# Editing a nanobody against a Neorhizobium galegae acyltransferase

An arginine in a loop near the C terminus marked the binding site on the target, an acyltransferase from Neorhizobium galegae. The starting binder, a 122-residue nanobody, met it with both a salt bridge and nonpolar side chains. All structures and binding outcomes described here came from computation, and none was measured.

Target sequence (possibly one domain of the protein): MVLQDGVVLGPAVKLFAASHDYSHLDLPDTSAPITIERFVWVGGGAIILPGVTIGEGAIIGAGSVVSRDIEPYTVNAGNPARFLNRRDIRHL

Starting nanobody: QVQLAESGGGLVQAGGSLRLSCAASGRTDSIFDMGWFRQAPGKERDFVAGIMTFQGPPYYADSVKGRFTITRDNYKNTLYLQMDSLKPEDTAVYYCKGDRVGFLDADYYDVWGQGTLVTVSS

Computed backbone of the complex, before any changes:
Amino acid sequence: MVLQDGVVLGPAVKLFAASHDYSHLDLPDTSAPITIERFVWVGGGAIILPGVTIGEGAIIGAGSVVSRDIEPYTVNAGNPARFLNRRDIRHL
Amino acid sequence: QVQLAESGGGLVQAGGSLRLSCAASGRTDSIFDMGWFRQAPGKERDFVAGIMTFQGPPYYADSVKGRFTITRDNYKNTLYLQMDSLKPEDTAVYYCKGDRVGFLDADYYDVWGQGTLVTVSS
Repeated sequence: MVLQDGVVLGPAVKLFAASHDYSHLDLPDTSAPITIERFVWVGGGAIILPGVTIGEGAIIGAGSVVSRDIEPYTVNAGNPARFLNRRDIRHL
Repeated sequence: QVQLAESGGGLVQAGGSLRLSCAASGRTDSIFDMGWFRQAPGKERDFVAGIMTFQGPPYYADSVKGRFTITRDNYKNTLYLQMDSLKPEDTAVYYCKGDRVGFLDADYYDVWGQGTLVTVSS
């Protein structure tokens, strides 16, 4: 799991990264790290699923479930999280 | 919901200073960005300065960079605009804006204050 500068996680955010616990099976090892780039704000109670990259400056609304990569500087919410708007500080 | 209230506008001579305040109340935990806009008579509303709530550098319109400073007090939920070296062209109604995402409805909203008039005399 990678958290870059200026990331804010609200209370009770849950991050579910894949692990290497499948040592007893002849399955490919999978690693599904979560990457949260700089200036992301994740609202409280959100759930981030394995392998997700949350792009720089993205907003995740409280209680959302993030199941796919999130484009930079976008506002997203819901279960599953969906695009709501652009985060454009110069054109608020 | 969320309410924004501006204060601190007034009449000032060119070269003077003013400090605007924008107090946020209600569900302020949903506001992720705040900024100042201004509207001169007969003009469209223009961006002045903006700040991400908990992180990142502030941004300024070129016309105010070096003269205006945006800051935020997260404990008071108040956004400030310190305006120095004021010019007559800074005359406008100044609006505070907040961008927010709704808690249970998972939807995007913006919210505006009612504005505060700044008049800069020559």

Residues are numbered sequentially along each chain, without an antibody numbering scheme. The arginine was target R87, paired with binder D33 in CDR1. CDR2 lay against target G6, V8, F39, W41 and I89, while CDR3 covered a stretch including target G61, A62, V75 and L84. Each edit was made in the binder and compared with the working design, the best sequence up to that point.

## Trial 1: K97M

K97M, at the base of CDR3, was predicted to weaken binding greatly. Binder K97 had rested against target L92, but the methionine variant could not be placed reliably on the target. Methionine retains a long, flexible chain, so the missing positive charge may have been responsible. The starting sequence remained the working design.

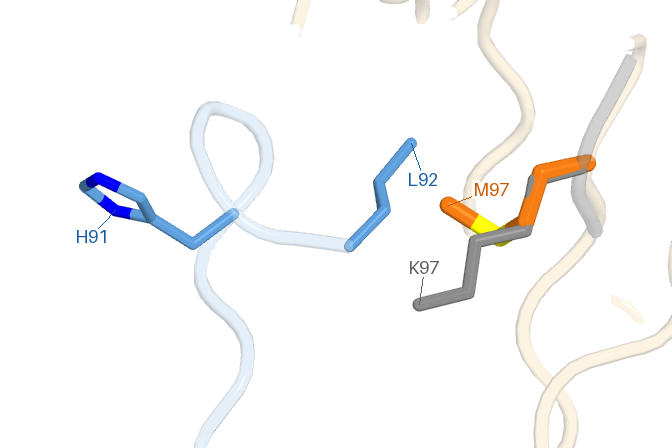
K97M, laid onto the earlier design's pose near target H91 and L92, with the old side chain gray, the new one orange and target residues blue. Throughout, dashed lines are the polar contacts of just the one model drawn; a bond that most other predictions lack is treated as absent in the text.

## Trial 2: P57I

With P57I in CDR2, predicted affinity rose. Isoleucine lay against target F39, as proline had. Elsewhere, binder Q55 gained a hydrogen bond to the backbone of target V40, and binder K97 formed a salt bridge with target D88. Binder F32 and D33 lost touch with target W41 and I89, respectively. Isoleucine may have let the loop settle differently while still offering a nonpolar surface to the aromatic ring. The edit was carried forward.

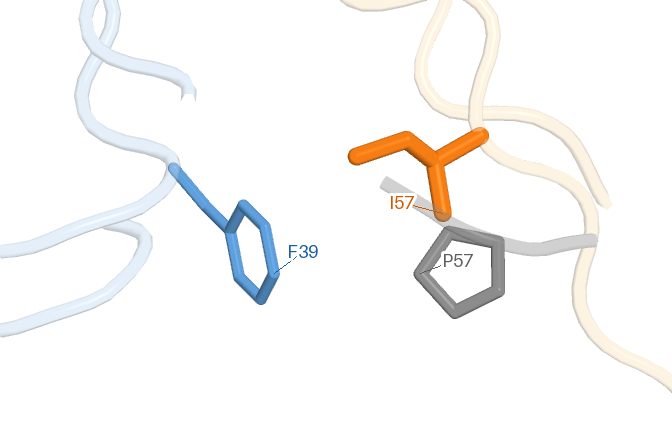
P57I beside target F39.

## Trial 3: M52D

M52D in CDR2 gave a much poorer predicted binder. Methionine had contacted target F39, whereas aspartate only grazed target R87. Binder Q55 lost its contact with target V8 and its hydrogen bonds to the F39 and V40 backbone, although binder F32 and D33 regained their earlier contacts. A short, charged side chain probably suited this nonpolar spot badly, and the nearby arginine offered no compensating salt bridge.

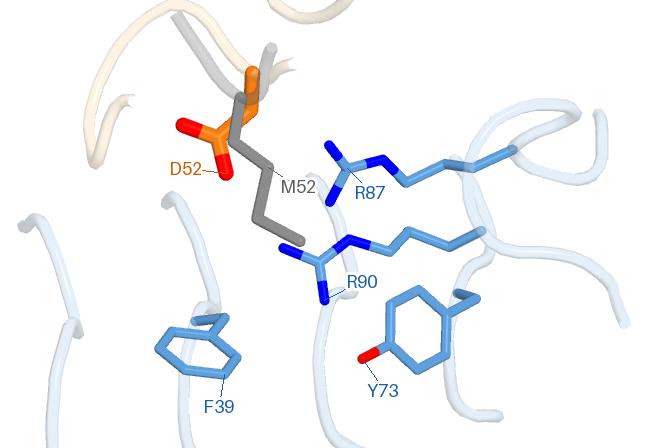
M52D with target F39, Y73, R87 and R90.

## Trial 4: A106P

The CDR3 edit A106P was computed to be strongly unfavorable. Alanine had only brushed target R82 and L84, yet the proline variant yielded no dependable model of the complex. With so little contact at stake, a likelier cause was the backbone, which proline constrains and deprives of an amide hydrogen.

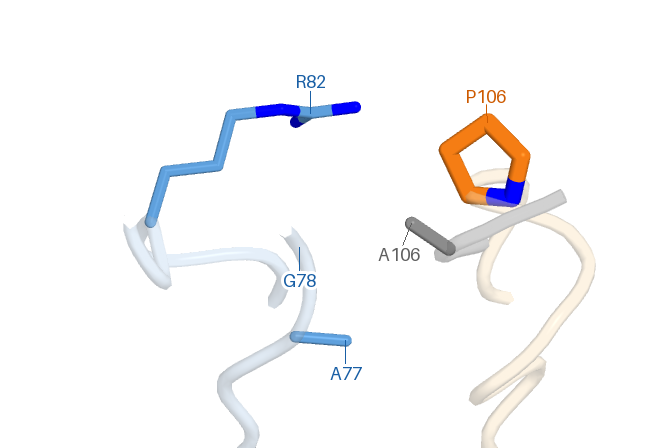
A106P, laid onto the earlier design's pose near target A77, G78 and R82.

## Trial 5: V101I

V101I in CDR3 left predicted affinity essentially unchanged. Isoleucine met target G61 and V75 just as valine had, suggesting room for an extra carbon but no reward for it. The hydrogen bond from binder Q55 to target V40 disappeared without evident cost. Valine stayed in the working design.

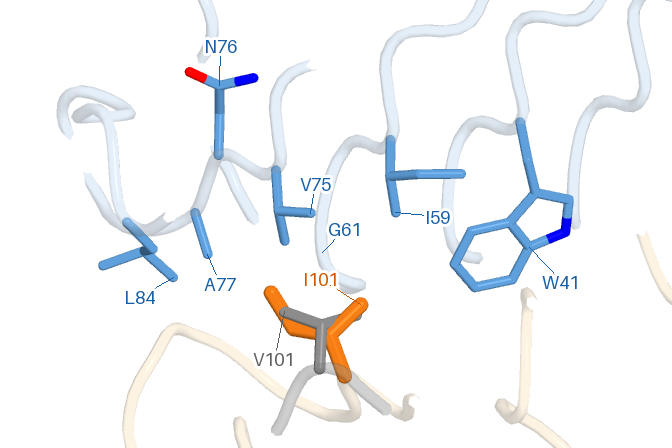
V101I among target residues including W41, I59, G61 and V75.

## Trial 6: F103W

Predicted affinity fell with F103W, also in CDR3. Phenylalanine had covered target A62; tryptophan kept that contact and extended to G63, while the bond between binder Q55 and target V40 was again lost. The larger ring may have fitted this surface of small residues less neatly, despite touching more of it.

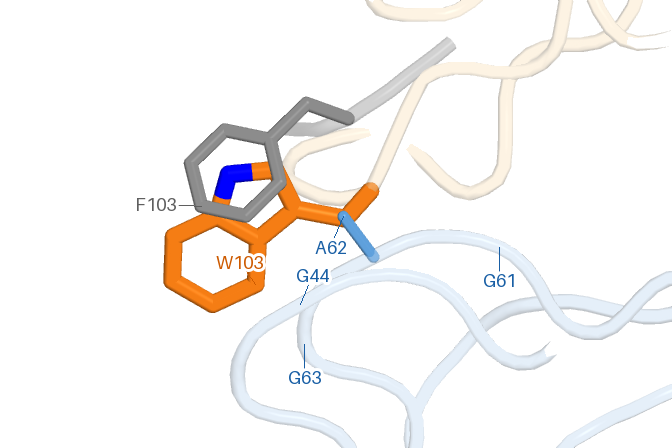
F103W with target G44, G61, A62 and G63.

## Trial 7: Y59F

Y59F in CDR2 was predicted to weaken binding severely. Tyrosine had lain against target I89, but phenylalanine met R90 instead. Binder K97 lost its salt bridge to target D88, and binder Q55 lost target V8 and its bond to V40, while binder D33 picked up I89. The hydroxyl may have helped position the ring along the target's C-terminal tail, although no hydrogen bond from it to the target was seen.

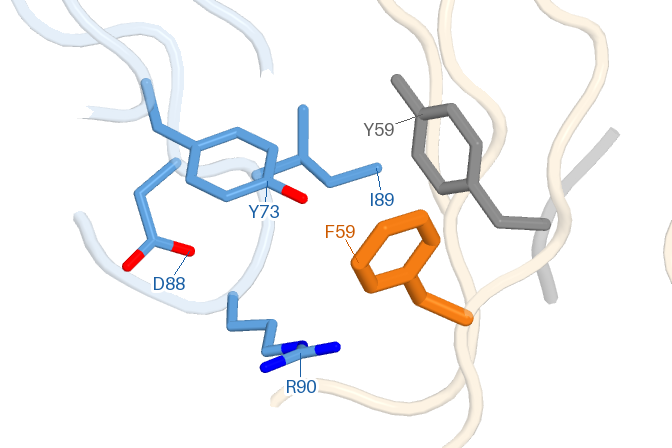
Y59F with target Y73, D88, I89 and R90.

## Trial 8: M52S

The M52S variant was a poorer predicted binder. Like aspartate, serine gave up target F39 and scarcely reached R87. Binder F54 also left target V8, and binder Q55 lost its side-chain packing with G6 and its bond to V40. Both replacements pointed to a need for methionine's nonpolar reach, and the smaller penalty for serine suggested that aspartate's charge had added to the damage.

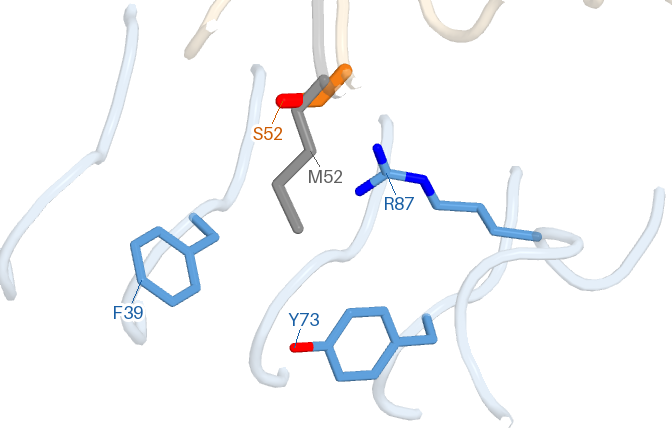
M52S with target F39, Y73 and R87.

## Trial 9: F54P

Predicted affinity fell steeply with F54P in CDR2. Phenylalanine had spanned target V8 and W41, and without it the binding arrangement became uncertain. Proline both removed an aromatic ring from a hydrophobic patch and restricted the loop's backbone, so either effect could have been responsible.

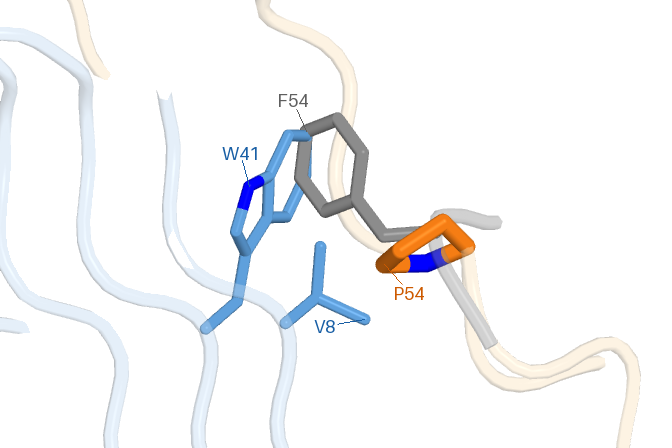
F54P with target V8 and W41.

## Trial 10: A106L

A106L was computed to be roughly neutral. Where alanine had been at the fringe of target R82 and L84, leucine settled against A77 and G78. Binder Q55 lost its bond to target V40. The position evidently had space for a larger side chain, but the added contact brought no net benefit and the edit was not kept.

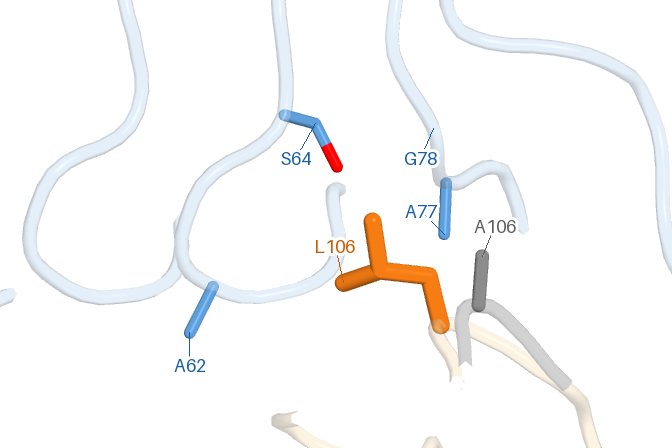
A106L with target A62, S64, A77 and G78.

## Trial 11: F103L

F103L was predicted to weaken binding. Leucine still touched target A62 and no other contact changed, so the contacts alone did not explain the decline. Since tryptophan had also fared worse, phenylalanine's flat shape and intermediate size may have matched this surface best.

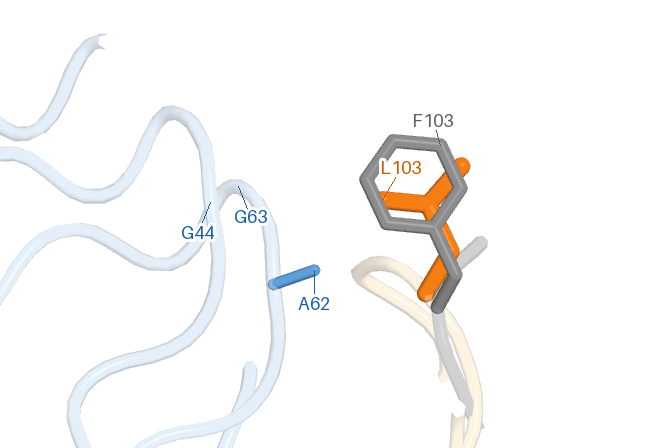
F103L with target G44, A62 and G63.

## Trial 12: V101T

V101T made the nanobody a far poorer predicted binder. Valine had sat against target G61 and V75, whereas the threonine variant had no trustworthy placement. Threonine is nearly the same shape but exchanges a methyl for a hydroxyl. Given that isoleucine was tolerated, polarity was the probable cause: a hydroxyl is costly to bury without a partner.

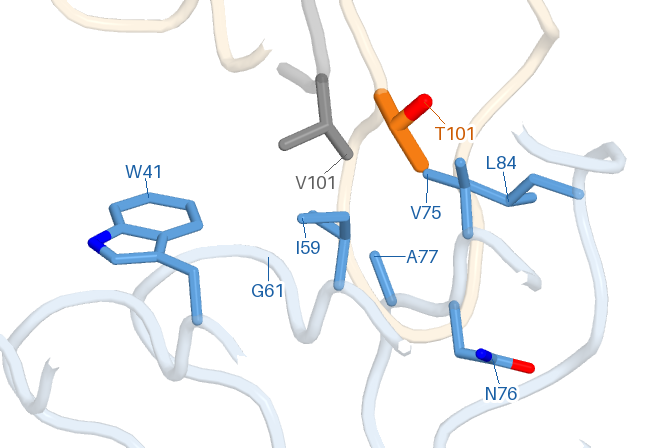
V101T, laid onto the earlier design's pose among target residues including W41, I59, G61 and V75.

## Trial 13: A106T

With A106T, predicted affinity dropped sharply. Alanine's light contact with target R82 and L84 gave way to a complex that could not be modelled with confidence. Size was an unlikely cause, since leucine had been accepted. Threonine branches next to the backbone and, like proline, may have disfavored the required CDR3 conformation; its hydroxyl could also have contributed.

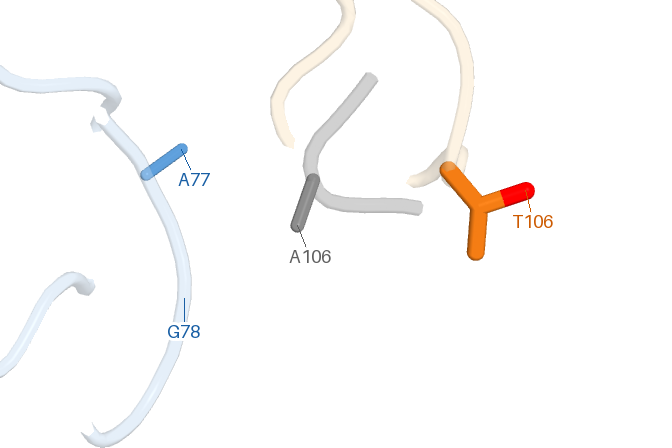
A106T, laid onto the earlier design's pose near target A77 and G78.

## Trial 14: D110V

D110V in CDR3 was predicted to strengthen binding. Neither aspartate nor valine touched the target consistently, so the contacts offered no explanation. Removing a negative charge or changing the loop's conformational preferences may have helped indirectly. The working design now carried P57I/D110V.

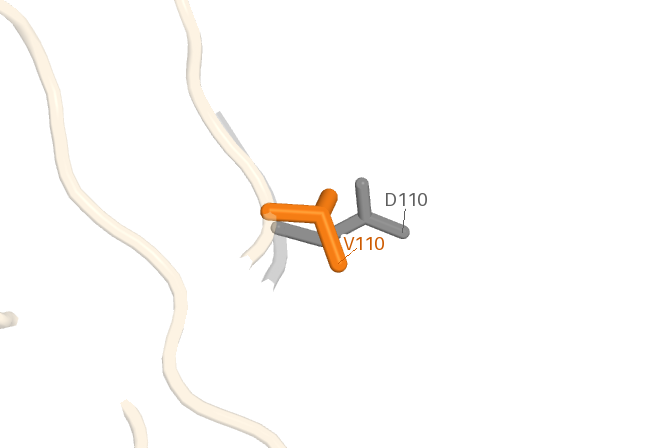
D110V, with no target residue close enough to be drawn.

## Trial 15: Y108R

Y108R in CDR3 was computed to be highly unfavorable. Tyrosine had stretched across target V75, L84 and N85, but no convincing complex emerged with arginine. A flexible, charged side chain was probably a poor substitute for a ring covering valine and leucine.

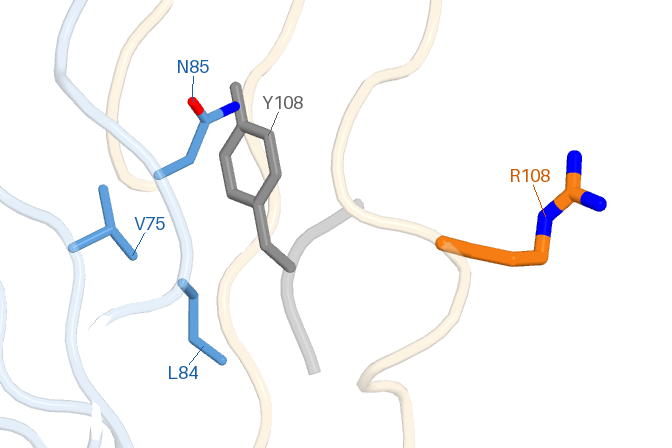
Y108R, laid onto the earlier design's pose near target V75, L84 and N85.

## Trial 16: Y59I

Predicted affinity fell with Y59I. Isoleucine kept tyrosine's contact with target I89, but the nanobody shifted on the target. Binder F32 gained target W41, and binder D33 came against R87 and I89. In exchange, binder M52 left target F39, and binder Q55 lost both its contact and its hydrogen bond with G6. Together with Y59F, this suggested that tyrosine helped set the binder's orientation in a way that purely nonpolar replacements did not.

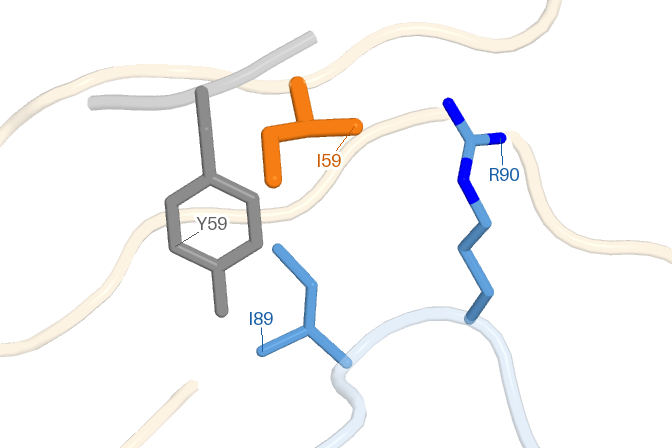
Y59I with target I89 and R90.

## Trial 17: F32R

F32R in CDR1 gave a much poorer predicted binder. Phenylalanine had nestled against target I59, V75 and R87, and the arginine variant could not be positioned with any certainty. The edit probably both stripped cover from a hydrophobic patch and brought a positive charge close to target R87.

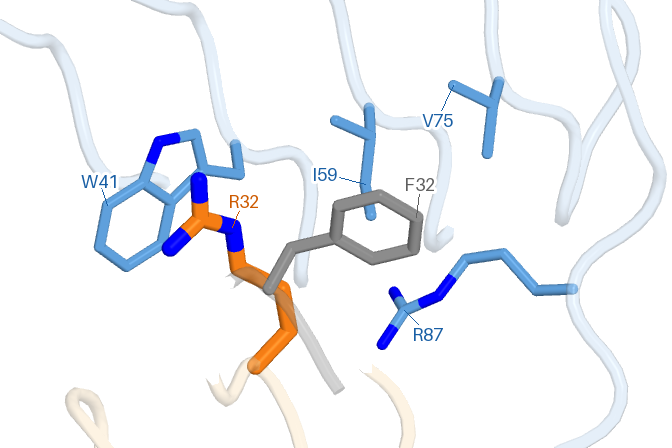
F32R with target W41, I59, V75 and R87.

## The final design

The best design overall carried P57I/D110V. It was a far better predicted binder than the starting nanobody, and its interface was modelled with confidence.

Final sequence: QVQLAESGGGLVQAGGSLRLSCAASGRTDSIFDMGWFRQAPGKERDFVAGIMTFQGIPYYADSVKGRFTITRDNYKNTLYLQMDSLKPEDTAVYYCKGDRVGFLDADYYVVWGQGTLVTVSS

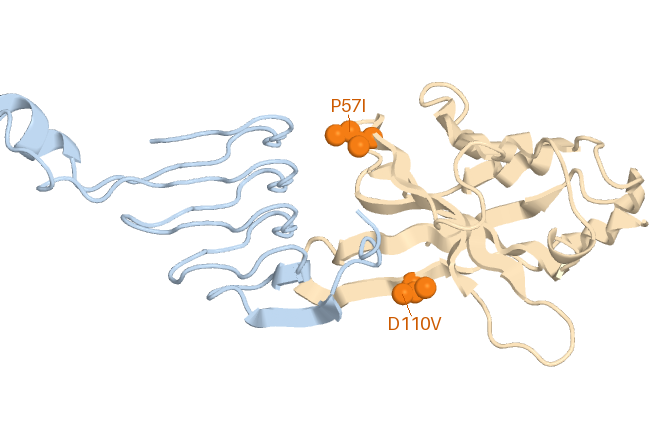
The whole final complex, with the target pale blue, the binder pale orange and the side chains that differ from the start as orange spheres.

## What the predictions favor against this target

The predictions favored broad nonpolar coverage, with aromatic rings at several binder positions: F32 against target I59, V75 and R87; F54 against target V8 and W41; F103 against target A62; and Y108 against target V75, L84 and N85. Target F39 was best served by binder M52 and I57, and target G61 and V75 by valine or isoleucine at binder position 101. Next to target I89, binder position 59 favored tyrosine, hydroxyl included.

Polar contacts completed the modelled interface. Binder K97, which methionine could not replace, paired with target D88. Binder D33 paired with target R87, and binder Q55 hydrogen-bonded to the backbone of target G6 and F39, though neither was edited. Binder D99 remained close to the like-charged target D88, an untested possible liability. Away from the contacts, valine was favored over aspartate at binder position 110.

The predictions argued against arginine at binder positions 32 and 108, short polar side chains at 52, threonine at 101 and 106, and proline at 54 and 106. Extra bulk was at best neutral at 101, 103 and 106, so matching the shape and polarity of each patch appeared to matter more than simply touching more of the target.